# Shaping a minibinder for an Aquabacterium repeat protein

The target is a tetratricopeptide repeat-containing protein from Aquabacterium, or possibly one domain of it.

Target sequence: MDTRPDDTDVLGWQQLTRRANRCMALRQYAAARQLYREALWEAERLLEKAVRYDEPPKTGWDALLAAWVVSHHNMADLLDVLDDYPHAHEHLSQAHEGIMKLLQNGAESGPVSQALHHAHRTRAALMQFVARHPGFPGDEGHAGWPALASDLSTELSADAGPGATPRLPPLC

Starting binder: MSFSERHYDTWKQLLRIALKKNFRSEEEMQDVLHMALIQNTGEGPGYSDFMKAFAAIKAEIEEEEA

Folding the sequences together gives this model.
């Protein structure tokens, strides 16, 4: 009656990440990018499920949070190599803001103590990135992808929301 | 049934909204859309499921607008 191993297990994530790391070491960046992206998406699915149902995988909260943070940091490392600094910064910001959101929401028992462990790492990585790229305009991981995703969700939920006469501007 | 089949209506509505936004690339749109799908459904598509659905639903929306 337990959860299916492959639904709550980070083994799939580990395999994708090992393959991506090999591609990265071989300088096969297009392949690495796709595999790191798949690994990140797997970690995101596992984390959302675990948080929503307060039920971590069998490997526990620390392994899950580590997989998710590492996946963002791997993407950032690859994008830094490719000189895609806005996307690299976005991943570092998502990792840090996501960890901080877990701490702020005060998730009762589950991930809070484990989130604190990762908060120092995610903050350090973000600050080190800004230090390496002093000409980079970003001062705000706030306007990033989580905010854009929230905008999509808000528009979805408000399909008949306030100001519901928006697309028929009055003729003069 | 795949995630995208179970959540087709949410998927399509989110993609309509996303297509009206100014993303730096289609890859960025896909990453943001994947995040929004997770947030709205409590689960998420696998990568292959997402990519197949993205292409199919995008084409469907574009055909409706033609």
């Amino acid at each position: 009656m337990d959860t299916r191993p492959d639904d709550t297990d980070v083994l799939g994530w580990q395999q994708l990440t090992r393959r991506a790391n090999r591609c990265m070491a071989l300088r096969q960046y297009a392949a690495a990018r796709q595999l790191y992206r798949e690994a990140l998406w797997e970690a995101e699915r596992l984390l959302e499920k675990a948080v929503r149902y307060d039920e971590p995988p069998k490997t526990g909260w620390d392994a899950l949070l580590a997989a998710w943070v590492v996946s963002h940091h791997n993407m950032a490392d690859l994008l830094d190599v490719l000189d895609d600094y806005p996307h690299a910064h976005e991943h570092l910001s998502q990792a840090h803001e996501g960890i901080m959101k877990l701490l702020q929401n005060g998730a009762e028992s589950g991930p809070v103590s484990q989130a604190l462990h990762h908060a120092h790492r995610t903050r350090a990585a973000l600050m080190q990135f800004v230090a390496r790229h002093p000409g980079f305009p970003g001062d705000e991981g706030h306007a990033g992808w989580p905010a854009l995703a929230s905008d999509l969700s808000t528009e979805l939920s408000a399909d008949a929301g306030p100001g519901a006469t928006p697309r028929l501007p009055p003729l003069c | 049934m795949s995630f995208s089949e179970r959540h087709y209506d949410t998927w399509k509505q989110l993609l309509r909204i996303a297509l009206k936004k100014n993303f730096r690339s289609e890859e960025e749109m896909q990453d943001v859309l994947h995040m929004a799908l997770i947030q709205n459904t409590g689960e998420g598509p696998g990568y292959s499921d997402f990519m197949k659905a993205f292409a199919a639903i995008k084409a469907e929306i574009e055909e409706e607008e033609a």

Every structure and binding effect here is a computer model's informed guess, and none has been measured.

## The first helix

In simulations of the complex, the L14→W design is predicted to bind far less favorably than the starting binder. L14, in the binder's first helix, rests against the target's L152 and L156. With tryptophan there, the model finds no convincing way to dock the proteins. The large ring may not fit where leucine nestles among other leucines.

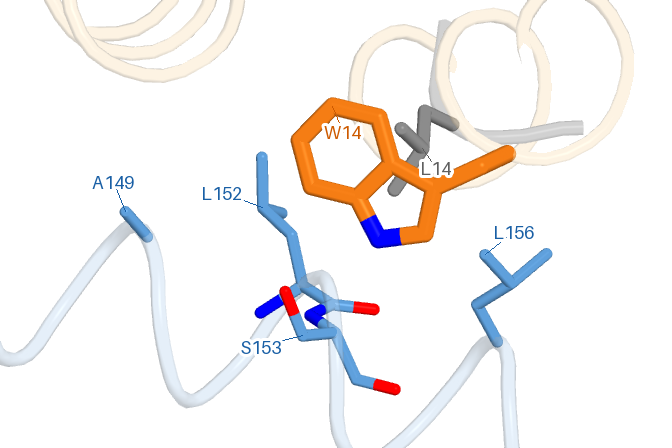
L14→W is overlaid on the earlier pose near the target's A149, L152, S153 and L156, with the old side chain gray, the new one orange and the target blue. These views use one predicted model apiece and draw its polar contacts as dashes; the text follows the consensus of the predictions, so the two can differ.

W11→F yields a binder predicted to grip the target more firmly than the starting one. Neither ring makes steady contact with the target, so the effect is presumably indirect. Elsewhere, the binder's M35 and Q39 pick up the target's Q94 and A149, while hydrogen bonds to the target's W41 and R45 disappear. With F11, this becomes the best design so far.

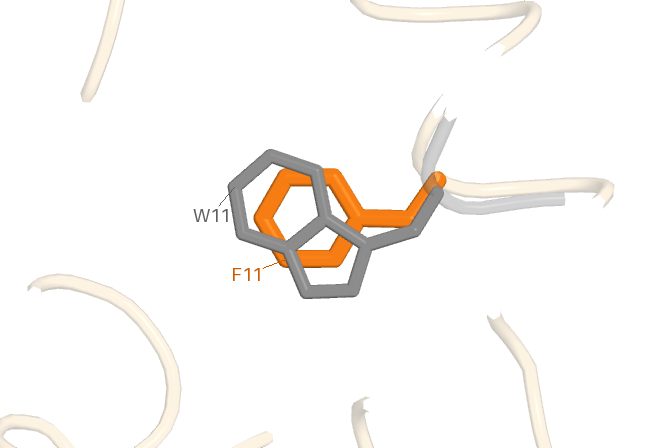
W11→F is shown with no target residue near enough to draw.

## Around the helical core

Y47→K is predicted to be unfavorable for binding, compared with the best design so far. Y47, in the binder's third helix, lies against the target's R37, E38 and W41. Lysine still reaches E38 and W41 and forms hydrogen bonds with the target's Q34, but it brings a positive charge close to R37. That repulsion, along with the missing ring, could explain the loss.

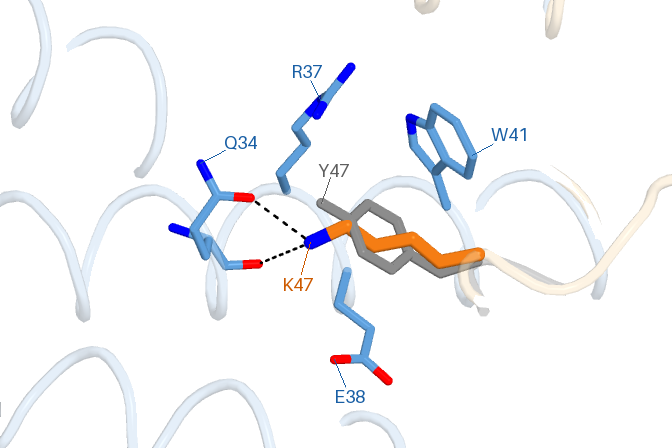
Y47→K is shown beside the target's Q34, R37, E38 and W41.

Judged against the best design so far, A36→Y weakens modelled binding. In the binder's second helix, A36 tucks against the target's A149 and L152. Tyrosine reaches L152, S153 and L156 instead, and the whole binder shifts, with its Q13 and A18 losing hold of L156 and L152. The helices seem to sit too close here for a bulky side chain.

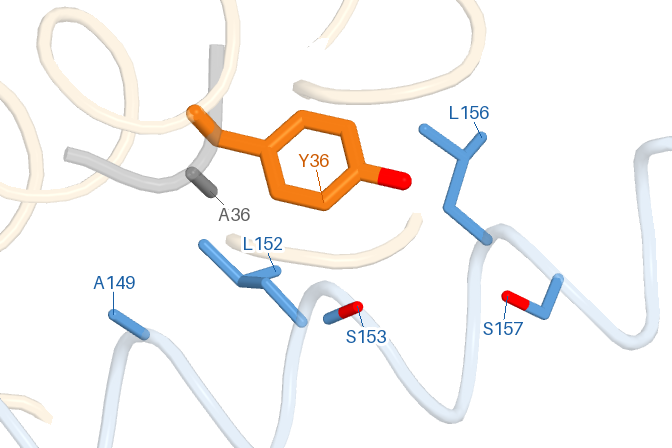
A36→Y is shown among the target's A149, L152, S153, L156 and S157.

L14→N is expected to disfavor complex formation, and strongly. The binder's leucine lies on the target's L152 and L156, whereas asparagine leaves no reliable docked arrangement. Asparagine is close to leucine in size but polar. Taken with the tryptophan result, this suggests the spot needs both a greasy surface and moderate size.

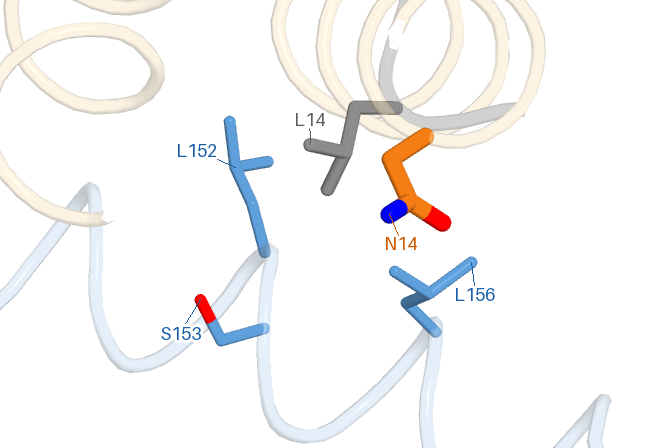
L14→N is overlaid on the earlier pose near the target's L152, S153 and L156.

The design pairing V32→I with N40→W is one to drop, with far worse predicted binding than the best design so far. The binder's V32 sits against the target's W145, L148 and A149, and its N40 hydrogen bonds to S153 and touches R167. After the changes, the model cannot place the binder with any certainty. Both add bulk, and tryptophan also removes the amide, but we can't tell which change does the damage.

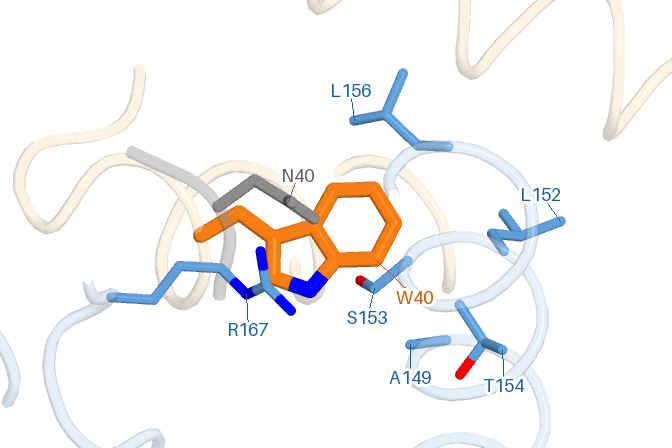
N40→W is overlaid on the earlier pose near the target's A149, L152, S153, T154, L156 and R167.

In simulations, the M35→W design is predicted to bind less favorably than the best design so far. The binder's methionine, midway along the second helix, fits against the target's Q94, W145 and P146. Tryptophan gives these up and touches only A149, which the binder's Q39 no longer reaches. A broad, rigid ring probably cannot follow the surface as a slimmer chain does.

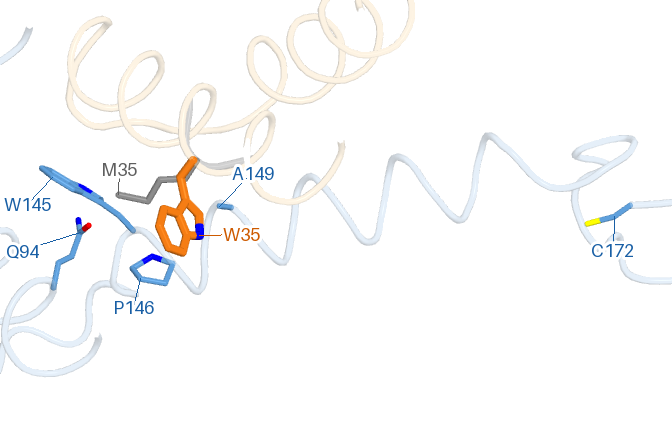
M35→W is shown with the target's Q94, W145, P146, A149 and C172.

## The patch around the target's R37 and W41

Q30→F yields a binder expected to hold the target about as firmly as the best design so far. The glutamine, in the second helix, hydrogen bonds to the target's R37, while phenylalanine leans on W41. The binder's D31 also gains a hydrogen bond to the target's H87. These gains may simply offset the loss, and Q30 stays.

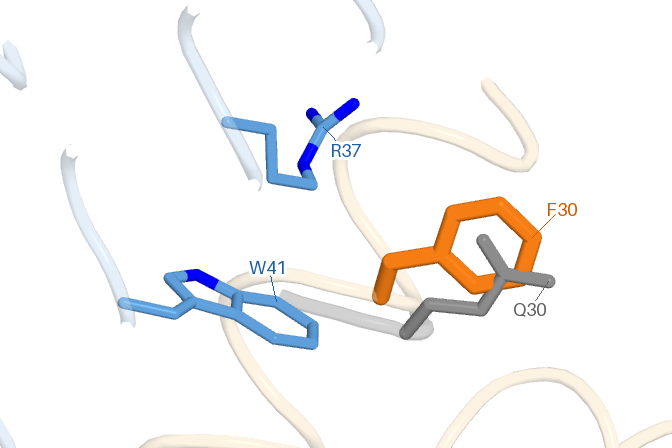
Q30→F is shown next to the target's R37 and W41.

Y47→W is predicted to be highly unfavorable for binding. The binder's tyrosine fits against the target's R37, E38 and W41, but tryptophan produces no trustworthy complex. Being aromatic is apparently not enough, and the double ring may be too wide for the space.

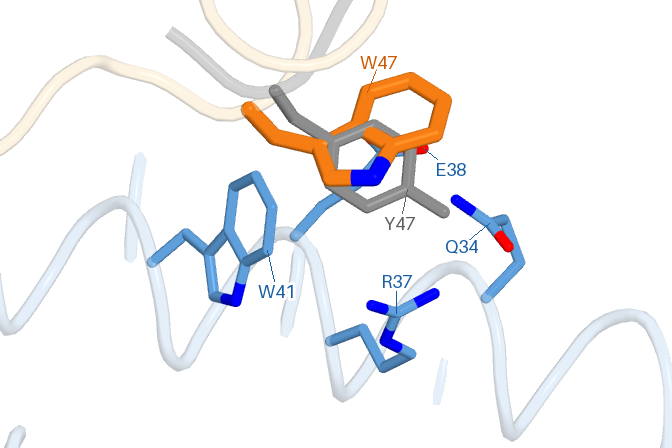
Y47→W is overlaid on the earlier pose near the target's Q34, R37, E38 and W41.

Judged against the best design so far, Y47→H makes little difference to computed binding. Histidine keeps tyrosine's contacts with the target's E38 and W41, though it lets go of R37. Set beside lysine and tryptophan, it suggests that this position suits a single flat ring with little or no charge. The binder keeps Y47.

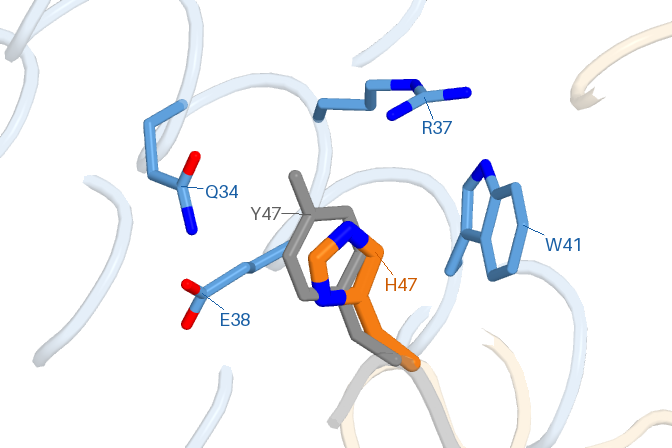
Y47→H is shown beside the target's Q34, R37, E38 and W41.

## Along the target's W145 to L156

N40→Q likely leaves the modelled complex about as favorable as before. At the end of the binder's second helix, the longer amide preserves the hydrogen bond to the target's S153 and brushes L156 instead of R167. Either amide seems able to do the job, and N40 remains.

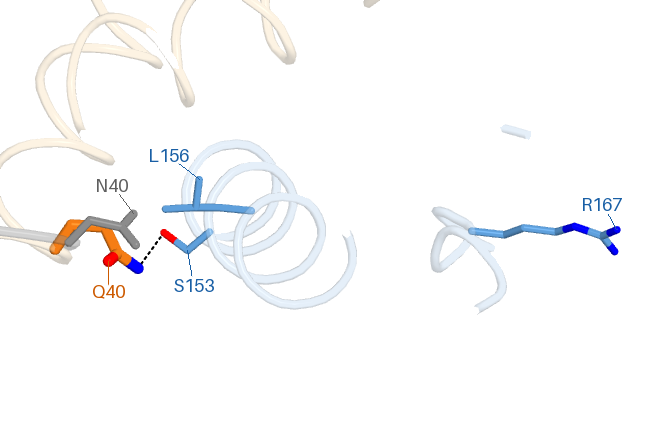
N40→Q is shown near the target's S153, L156 and R167.

The V32→A design is set aside, as it is predicted to bind worse than the best design so far. Alanine touches the same target residues as valine (W145, L148 and A149) but presumably fills the space less well. The effects also spread: the binder's E28 loses its hydrogen bond to W145 and ends up near the target's like-charged E90.

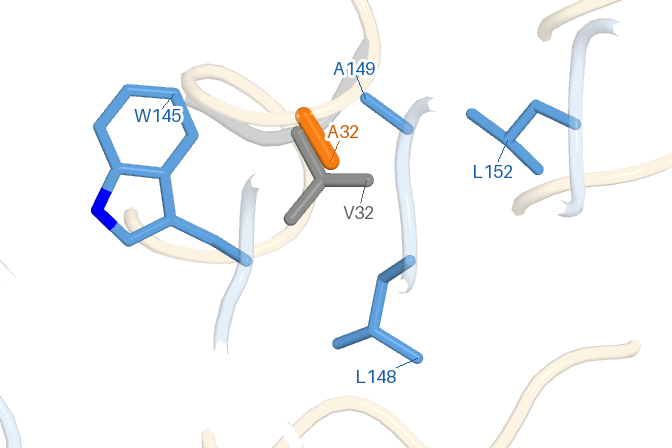
V32→A is shown against the target's W145, L148, A149 and L152.

In simulations, the K21→R design is predicted to bind more favorably than the best design so far. In the loop after the binder's first helix, lysine forms a salt bridge with the target's E155 and rests on L152. Arginine keeps the bridge but leaves L152. Its broad charged tip may pair better with glutamate, though the contacts alone don't account for the gain. R21 joins F11 in the new best design.

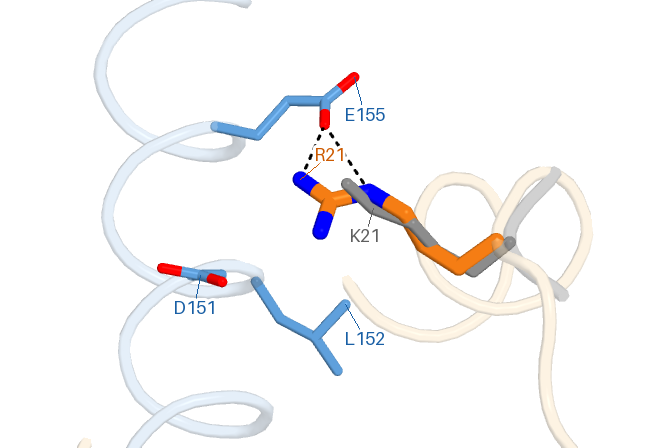
K21→R is shown near the target's D151, L152 and E155.

## The second helix and its neighboring loop

E27→D yields a binder predicted to grip less firmly than the best design so far. At the start of the second helix, E27 forms salt bridges with the target's R33 and R37. Aspartate keeps these and adds a backbone hydrogen bond to R37, so the contacts offer no clear explanation. Perhaps the shorter side chain reaches the arginines less comfortably.

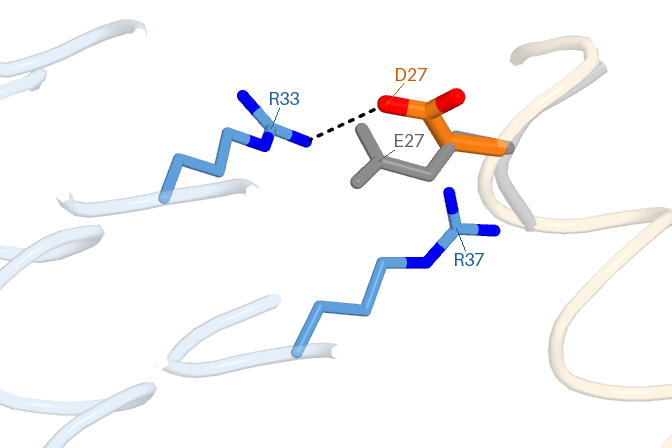
E27→D is shown with the target's R33 and R37.

Together, H34→R and M35→L are predicted to be favorable for binding. The binder's histidine touches the target's W41 and E44, and arginine stays on W41 while forming a salt bridge with E44. Leucine keeps methionine's hold on the target's W145 and P146 and trades A149 for C172. Nearby, the binder's Q39 regains the target's A149 and hydrogen bonds to S150.

Charge pairing and a snug hydrophobic fit are both plausible reasons, but neither change is tested alone. Both are carried into the new best design.

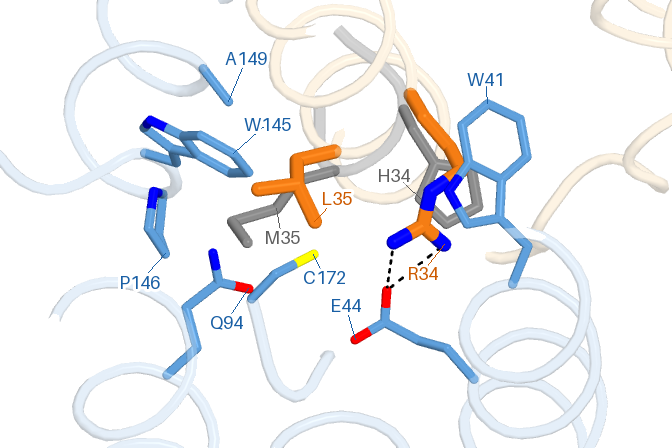
H34→R and M35→L are shown among the target's W41, E44, Q94, W145, P146, A149 and C172.

Judged against the best design so far, F23→V with I38→L reduces predicted binding. The binder's loop residue F23 only grazes the target's L148, and valine makes no lasting contact. At position 38, leucine touches the target's E48 just as isoleucine does. Elsewhere, the binder's Q39 loses its bond to S150 and its M51 slips off W41. Either change could be responsible, and neither is kept.

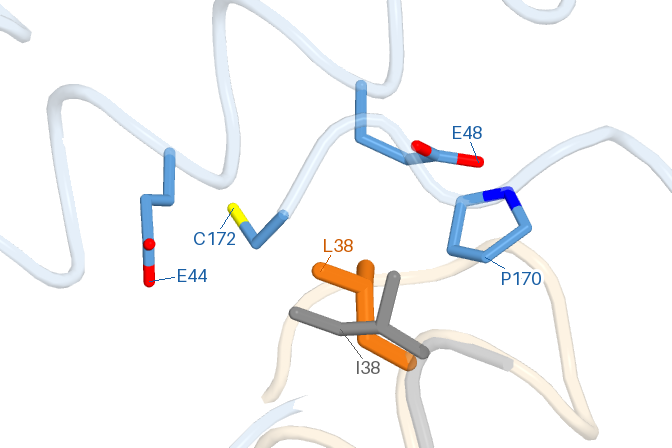
I38→L is shown near the target's E44, E48, P170 and C172.

E27→P is expected to disfavor complex formation, relative to the best design so far. Proline retains the binder's backbone hydrogen bond to the target's R37 but has no charge to pair with R33 or R37. Since aspartate also falls short, the position seems to need glutamate's length as well as its charge.

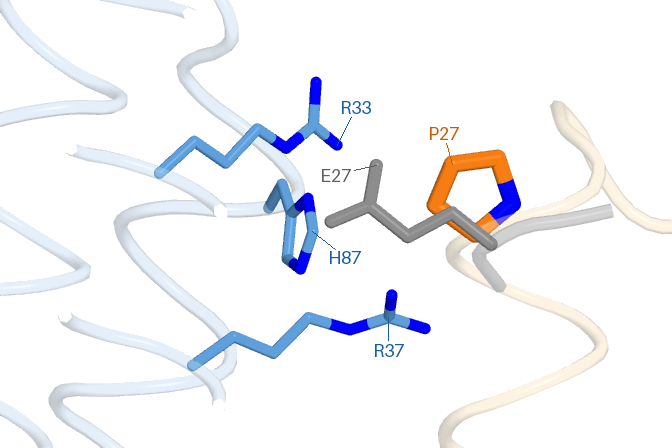
E27→P is shown near the target's R33, R37 and H87.

## What this target wants

The best design overall carries W11→F, K21→R, H34→R and M35→L, and it is predicted to bind far better than the starting binder.

Final binder: MSFSERHYDTFKQLLRIALKRNFRSEEEMQDVLRLALIQNTGEGPGYSDFMKAFAAIKAEIEEEEA

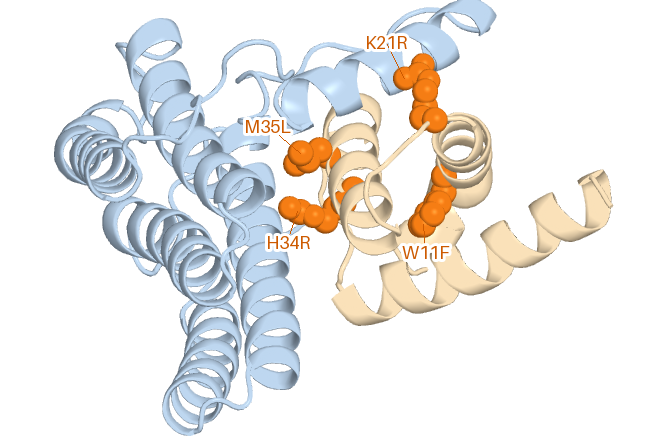
The final complex shows the target in pale blue, the binder in pale orange and the side chains that differ from the start as orange spheres.

The predictions favor closely fitted hydrophobic side chains along the target's W145 to L156. On the binder, that means leucine at 14, valine at 32, a small alanine at 36 and leucine at 35, the last tested only alongside R34. Either amide at 40 can bond to the target's S153. Away from direct contact, phenylalanine is preferred to tryptophan at 11.

Around this core, the predictions favor long side chains that complement the target's charges: the binder's R21 for E155, E27 for R33 and R37, and probably R34 for E44. The target's W41 is best met by tyrosine or histidine at binder position 47, while position 30 accepts glutamine or phenylalanine.

The modelled results argue against large rings at binder positions 14, 35 and 36, tryptophan or lysine at 47, and asparagine at 14. Shrinking V32, or taking length or charge from E27, is also expected to weaken binding.